# Nanobody mutations against a putative pre-16S rRNA nuclease

Target, a bacterial putative pre-16S rRNA nuclease: MRILALDIGDRRIGVAMSDPVGILATPHSIIGRTADADDMAAIVKILEQYQIKKIVVGFPIKLDGNVGDQAIKVQVFVEHLVAHTGVPVEYRDERMSTVSARRLMQQSRTKKVKQKVHDDAAAAAVILQSYLDEQAPSVDL

Starting nanobody, numbered sequentially along the chain: QVQLVETGGGLVQPGGSLRLSCTASGFTSSNGVMTWYRQAPGKQRELVAVIMLRDGAPNYTDSVRGRFTISRDNTKNMVYLQMNSLKPEDTAVYYCNVNANRSWGQGTQVTVSS

Predicted starting complex, target first:
């Protein structure tokens, strides 16, 4: 089963996708946000092309501030997406995905690799990989 | 296919307390988000509180921080909203949702009136 992950920001949406068996997450693309309808259409095209049956979305929680503003923006967009497509969404705590991505890249050989890790599609892939690892029955803990 | 049932609303005086309960059936993920919202008549639905199901980490909007507490019963598929020091502006229908479930429950009415 192929699963899509979204990292929904104000200006960009990072997109990651699993393999058909649901073991490995890879970065797929970045959607430059313009209007919600255009952003939605870009996501729908991906859902149809790859026959996606489930979406994972990073939930924007910030420990130092009001969660309402950004979380509401993401939730409103996701509510529209679910209403339009009927594809179920699961939110994930993006705090873990950000920490995991930075730990993996601290062993990087060069600064250039760090720039690629901060890509919104790479952030979405870390979120998705964390989800896939939890679903596997015999994953190394 | 997730079904959401909110209970525990009622009529209270300012300064009073209520405890809301949310039951989510048909939801099986251990790493999700449960959220309480409220909607007053003629207003948009607004976020109140959120809890991470994995570790129980909560967060709140500023208007309820310090007065409301969201919690989870680890032995049951239930989430609670303890509402203390209630104010008339807390009057609303309260809804819970898990992740971005398409179907909403009926909600539970909270009325704070002297």
């Amino acid at each position: 089963m192929r699963i899509l992950a979204l990292d929904i920001g104000d200006r960009r949406i990072g997109v990651a996708m699993s393999d058909p068996v649901g073991i490995l997450a890879t970065p797929h693309s970045i959607i430059g946000r313009t209007a919600d309808a255009d952003d939605m259409a870009a996501i729908v095209k991906i859902l149809e092309q790859y026959q996606i049956k489930k979406i994972v979305v990073g939930f924007p929680i910030k420990l130092d501030g009001n969660v309402g503003d950004q979380a509401i923006k993401v939730q409103v967009f996701v509510e529209h997406l679910v209403a339009h497509t009927g594809v179920p969404v699961e939110y994930r705590d993006e705090r873990m995905s950000t920490v995991s991505a930075r730990r993996l890249m601290q062993q990087s050989r060069t600064k250039k690799v760090k720039q690629k890790v901060h890509d919104d599609a790479a952030a979405a892939a870390v979120i998705l990989q964390s989800y896939l690892d939890e679903q596997a029955p015999s994953v190394d803990l | 296919q997730v079904q959401l049932v909110e209970t525990g609303g009622g009529l209270v005086q300012p300064g009073g307390s209520l405890r809301l309960s949310c039951t989510a059936s048909g939801f099986t993920s251990s790493n999700g988000v449960m959220t309480w919202y409220r909607q007053a008549p003629g207003k948009q639905r607004e976020l109140v509180a959120v809890i991470m199901l994995r570790d129980g980490a909560p967060n709140y909007t500023d208007s309820v921080r310090g007065r409301f507490t969201i919690s989870r019963d680890n032995t049951k598929n239930m989430v609670y909203l303890q509402m203390n020091s209630l104010k008339p502006e807390d009057t609303a229908v309260y809804y819970c949702n898990v992740n971005a479930n398409r179907s909403w429950g009926q909600g539970t009415q909270v009325t704070v009136s002297s």

All structures and mutation effects described here were computational predictions, not measurements.

## R54Y and A100I

R54Y with A100I was predicted to be damaging. In the starting design, the first incumbent, CDR2 Arg54 formed a salt bridge with target Glu134, and CDR3 Ala100 lay against target Val89 and Tyr91. The variant could not be placed reliably. Either the lost charge or crowding by isoleucine could have been responsible.

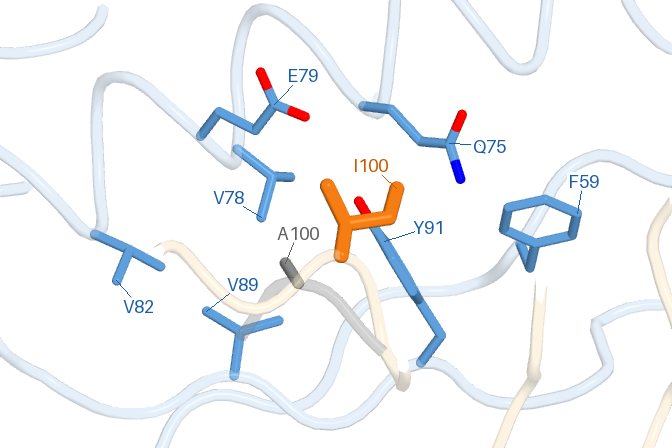
A100I laid onto the earlier pose near target Val89 and Tyr91, with the old side chain gray, the new one orange and target residues blue. In every panel, a dashed line is a polar contact in that particular model; the text counts only contacts that most of the models share.

## N31Q and N99Y

The variant carrying N31Q and N99Y came out level in the prediction. CDR1 Asn31 had rested on target Arg92, whereas Gln31 hydrogen-bonded through its backbone to target Asp93 and Glu134. In CDR3, Tyr99 kept asparagine's contact with target Glu90 but lost Tyr91. Binder Ser30 also bonded to Glu134, and binder Thr61 reached target Val67. These gains brought no net benefit, and the incumbent stayed.

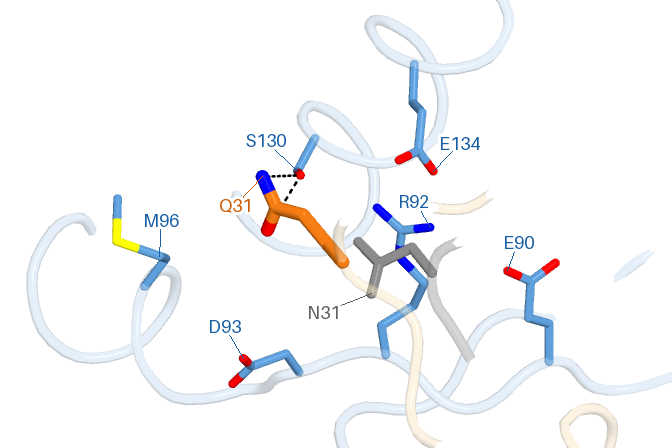
N31Q beside target Arg92, Asp93 and Glu134.

## V33T and N99H

V33T plus N99H was expected to give a weaker binder. CDR1 Val33 had sat against the target's Phe59 and Tyr91 rings, where threonine's hydroxyl may have been unwelcome. Histidine also altered the binder's contact point with target Glu90 and Tyr91, and no dependable pose emerged to separate the effects.

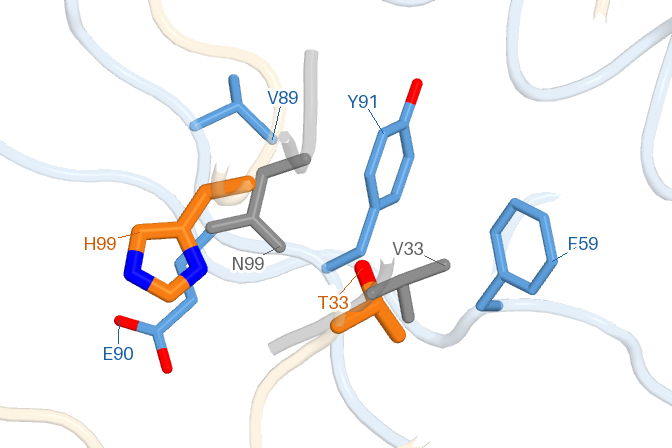
N99H and V33T with target Phe59, Glu90 and Tyr91.

## N59V and N99I

With N59V and N99I, the nanobody was predicted to bind more weakly, and its placement became uncertain. CDR2 Asn59 had hydrogen-bonded to the backbone of target Lys62 and leaned on Val67. Valine's side chain could not make that bond, while isoleucine put a purely nonpolar group at the position facing target Glu90.

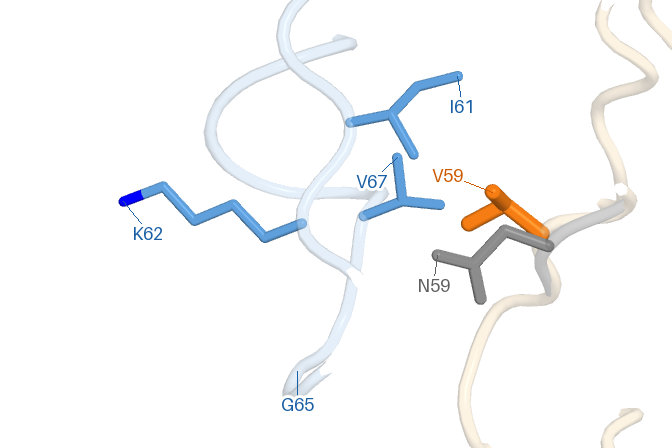
N59V laid onto the earlier pose near target Lys62 and Val67.

## S29D and G32L

The CDR1 pair S29D and G32L came out behind in the prediction, without a settled binding mode. Binder Ser29 had hydrogen-bonded to target Glu90, which an aspartate might repel. Binder Gly32 had only grazed target Tyr91, and leucine added bulk with no polar group.

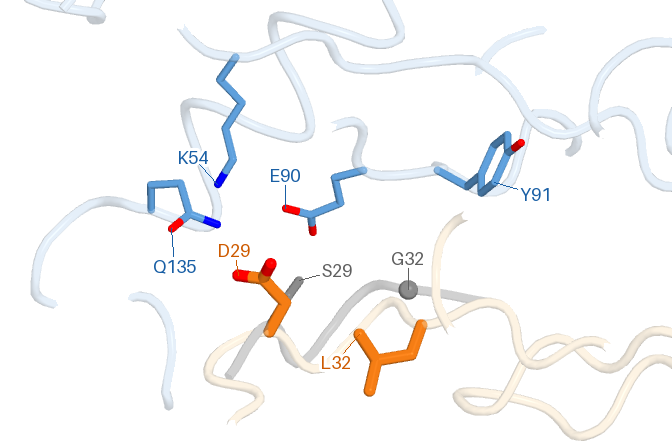
S29D and G32L near target Glu90 and Tyr91.

## N31D and R54F

Combining N31D with R54F was predicted to be damaging. Aspartate might have complemented target Arg92, the partner of binder Asn31, but phenylalanine removed the salt bridge to target Glu134. The variant had no trustworthy pose, so the cause remained open.

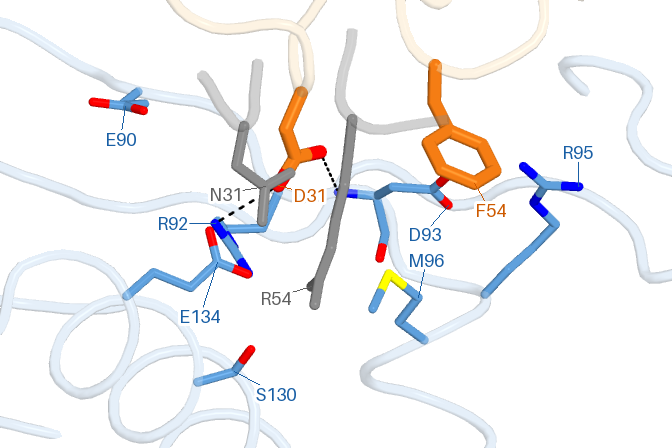
N31D and R54F near target Arg92, Asp93 and Glu134.

## V33I and R54S

V33I with R54S was predicted to be tolerated, though it did not displace the incumbent. Binder Ile33 covered target Phe59 and Tyr91 as valine had. Binder Ser54 exchanged the Glu134 salt bridge for a hydrogen bond to target Asp93. The bridge therefore seemed dispensable, and the earlier losses may have had more to do with aromatic rings at 54 or the accompanying mutations.

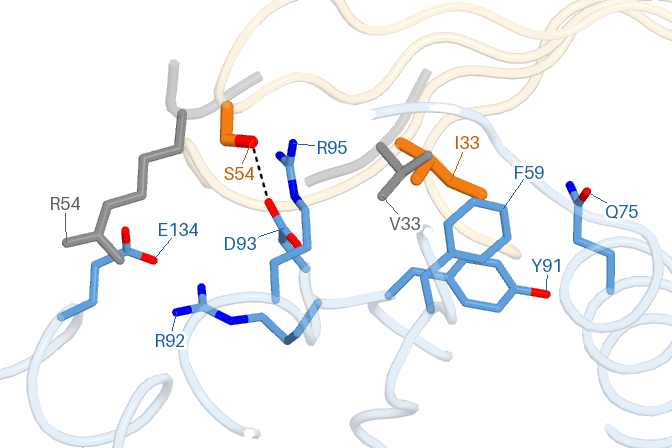
V33I and R54S with target Phe59, Tyr91, Asp93 and Glu134.

## V33K and D55N

A weaker binder was expected from V33K and D55N, for which no convincing complex was found. Lysine brought a charge to the spot where binder Val33 met the target's aromatic rings, a plausible mismatch. In CDR2, neutral asparagine gave up the salt bridge from Asp55 to target Arg95.

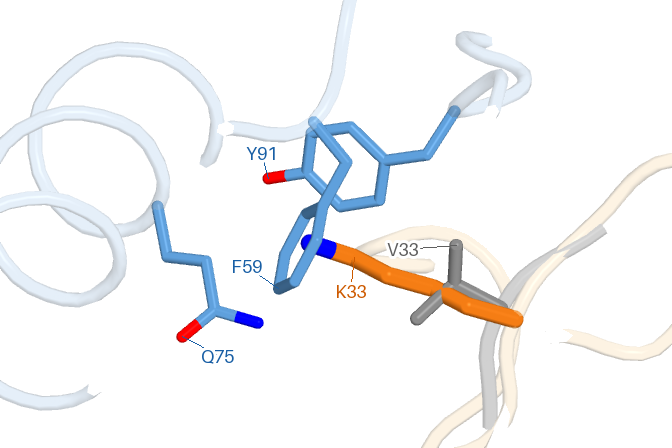
V33K laid onto the earlier pose beside target Phe59 and Tyr91.

## S29K and M52H

S29K and M52H together fell behind in the prediction and left the pose unresolved. Lysine might have paired with target Glu90 in place of serine's hydrogen bond, but no benefit appeared. CDR2 Met52 had nestled among target Phe59, Ile61, Asp93 and Arg95, a partly hydrophobic site that may have suited the more polar histidine poorly.

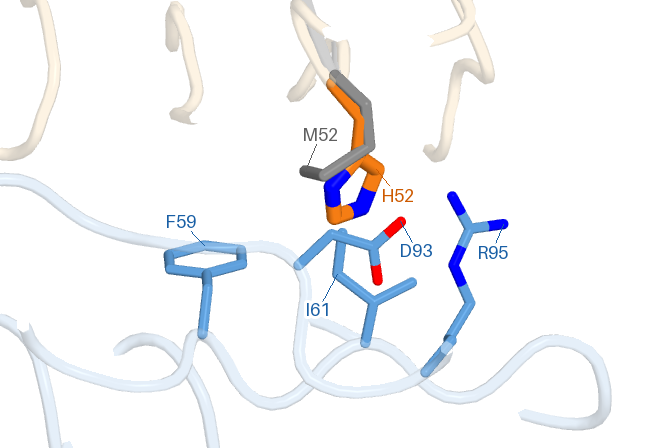
M52H laid onto the earlier pose among target Phe59, Ile61, Asp93 and Arg95.

## S29V and D55S

The S29V and D55S variant was predicted to bind more weakly. It lacked both the hydroxyl that had bonded to target Glu90 and the carboxylate that had paired with target Arg95. With no reliable structure, neither loss could be singled out.

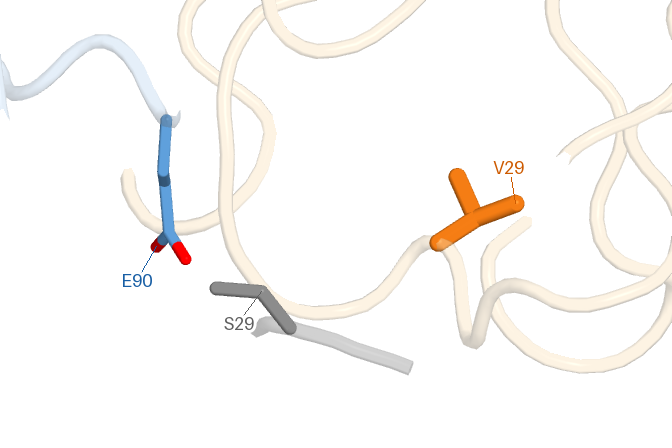
S29V laid onto the earlier pose next to target Glu90.

## V50I and N99I

V50I alongside N99I was predicted to be damaging, again with uncertain placement. CDR2 Val50 had touched target Phe59 and Val67, and isoleucine kept its chemistry while adding size. Both variants containing Ile99 had lost ground, suggesting, without proving, that the position facing target Glu90 needed a polar group.

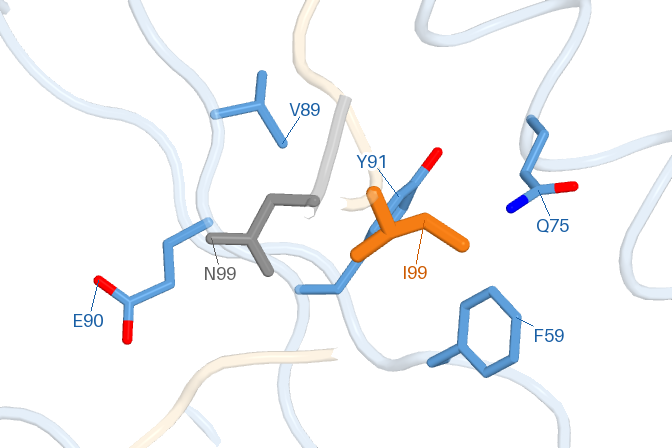
N99I laid onto the earlier pose near target Glu90 and Tyr91.

## S29I and T35Y

S29I with T35Y was expected to be a weaker binder and yielded no credible pose. Isoleucine removed the hydrogen bond from binder Ser29 to target Glu90. CDR1 Thr35 had no consistent target partner, so any harm from tyrosine presumably came from its added bulk.

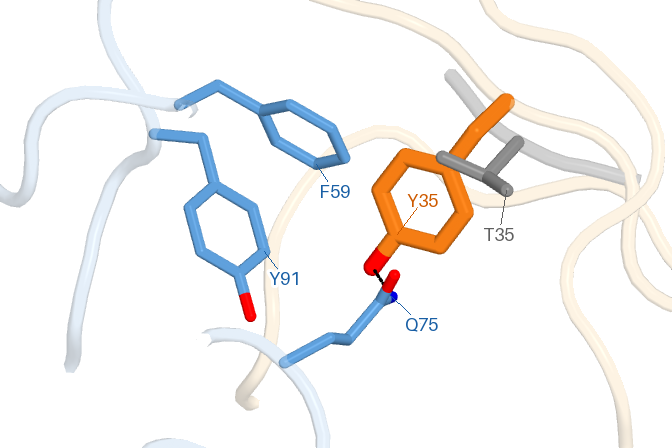
T35Y near target Phe59, Gln75 and Tyr91.

## N31K and R54F

The prediction put N31K with R54F behind the incumbent, with no well-defined complex. Lysine brought a positive charge to the position beside target Arg92, and phenylalanine could not pair with target Glu134. Every variant with an aromatic residue at binder position 54 had lost ground, although each carried a second mutation.

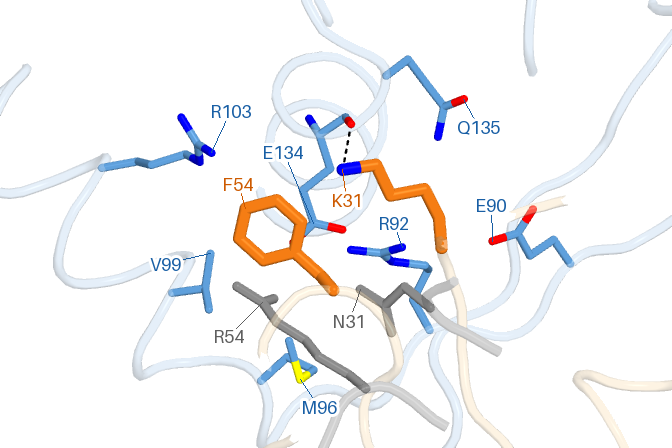
N31K and R54F near target Arg92 and Glu134.

## M52F and N99D

M52F with N99D was predicted to be advantageous and became the incumbent. Binder Phe52 retained methionine's contacts with target Ile61, Asp93 and Arg95, though not Phe59. Binder Asp99 still lay against target Glu90 and Tyr91 and added a hydrogen bond to the Tyr91 backbone, which may have offset the nearby like charge of Glu90. Elsewhere, binder Asn31 left target Arg92, and binder Asn59 left target Val67. Neither mutation was tested alone.

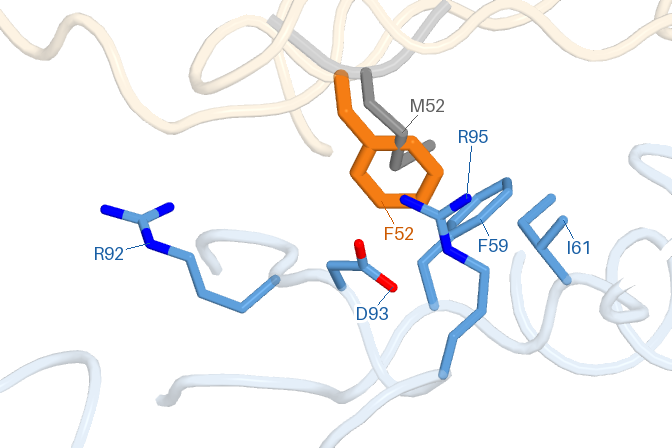
M52F among target Phe59, Ile61, Asp93 and Arg95.

## G32K and D55N

Adding G32K and D55N gave a variant predicted to bind more tightly, and both were carried forward. Where glycine had only brushed target Tyr91 and Arg92, binder Lys32 formed a salt bridge with Glu90. Binder Asp55 had paired with target Arg95 but also sat near the like-charged Asp93. Asn55 instead hydrogen-bonded to the backbone of target Gly65.

The nanobody also shifted. Its Thr35 and framework Leu47 engaged target Gln75, framework Tyr37 moved from Gln75 to Glu79, and Asn31 left target Glu134. D55N had fared badly alongside V33K, so either Lys33 caused that loss or Asn55 depended on its new context.

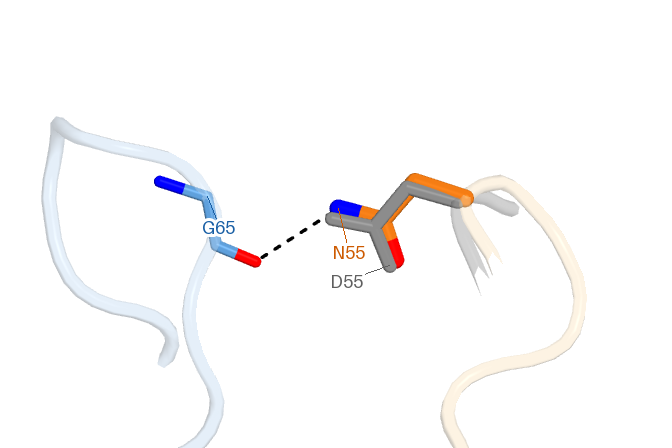
D55N near target Gly65, with the old binder laid onto the new pose.

## P58G and N101R

P58G and N101R came out ahead in the prediction, making this variant the incumbent. CDR2 Gly58 only skimmed target Val67, as proline had. In CDR3, Arg101 traded asparagine's faint contact with target Val89 for an equally faint one with Val82. The contacts did not explain the gain, though glycine may have let CDR2 settle more comfortably.

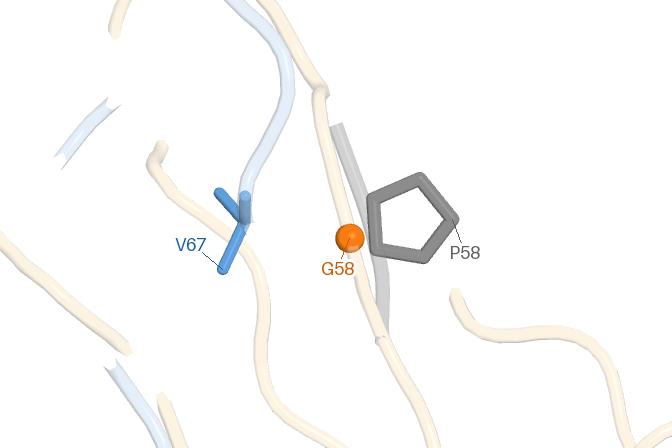
P58G next to target Val67.

## A57I and N59Q

The CDR2 mutations A57I and N59Q were expected to make a much weaker binder. In the incumbent, Asn59 hydrogen-bonded to target Asp69 and the backbones of Val67 and Gly68, while resting on Val67 and Ile72. The longer Gln59 instead met target Ile61 and Gly65 and bonded to the Lys62 backbone. Binder Ala57 had lightly touched target Gly65, Asn66 and Val67, whereas Ile57 just reached Arg95.

Binder Val50 gained contact with target Phe59, but binder Asn55 lost its bond to Gly65, and framework Arg65 lost a salt bridge to target Asp69. Disruption of this polar network probably drove the decline.

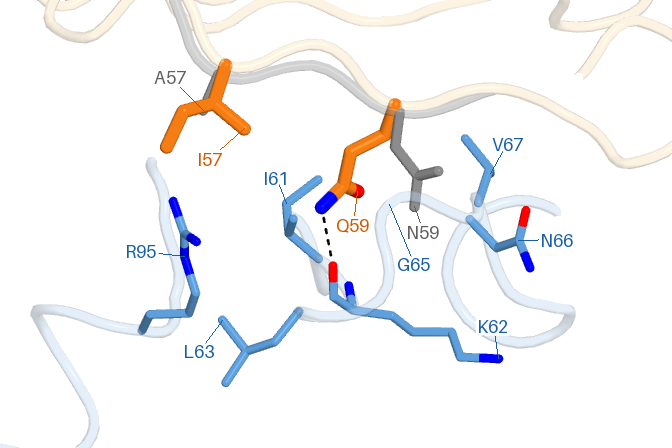
N59Q and A57I near target Lys62, Gly65 and Val67, with the old binder laid onto the new pose.

## T35V and G58L

T35V with G58L was predicted to be severely damaging, leaving no reliable pose. Valine matched binder Thr35 in shape but lacked the hydroxyl that bonded to target Gln75. Leucine added bulk near target Val67 and removed glycine's backbone freedom. Either change could have mattered.

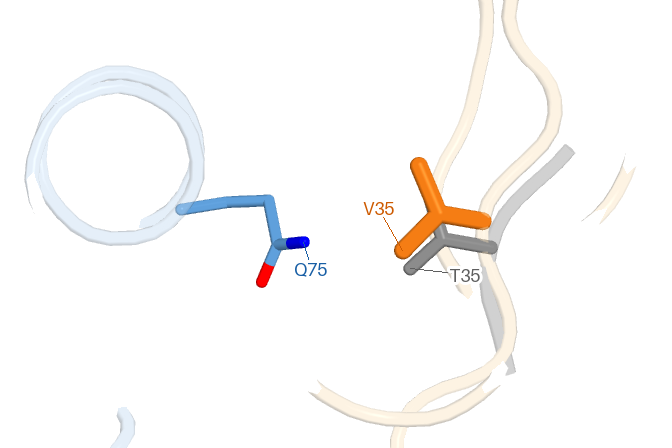
T35V beside target Gln75.

## Final design

The best design carried G32K, M52F, D55N, P58G, N99D and N101R. It was predicted to bind far more tightly than the start, with a confidently modelled interface.

Final sequence: QVQLVETGGGLVQPGGSLRLSCTASGFTSSNKVMTWYRQAPGKQRELVAVIFLRNGAGNYTDSVRGRFTISRDNTKNMVYLQMNSLKPEDTAVYYCNVDARRSWGQGTQVTVSS

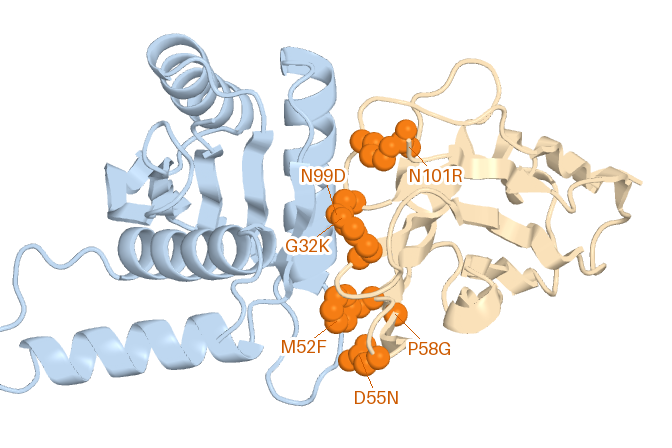
The final complex, with the target pale blue, the binder pale orange and the mutated side chains as orange spheres.

## What the predictions favored

Because mutations came in pairs, these preferences were inferences. At the target's Phe59 and Tyr91 rings, the predictions favored valine or isoleucine at binder position 33, with hydrophobic Phe52 against target Ile61 and Asp93. Along the target strand from Val89 to Tyr91, they favored binder Lys32 pairing with Glu90, and Asp99 and small Ala100 bonding to the backbone.

Around target Gly65 to Asp69, the favored design used short amides, Asn55 and Asn59, together with flexible Gly58 and the Arg65 salt bridge. On the adjoining helix, binder Thr35 offered a hydroxyl to Gln75, flanked by Leu47 and Val50, and Tyr37 bonded to Glu79.

The predictions argued against polar or charged residues at binder position 33, histidine at 52, aromatics at 54, leucine at 32 or 58, and isoleucine or histidine at 99. Every variant that replaced binder Ser29, Thr35 or Asn59 also came out behind.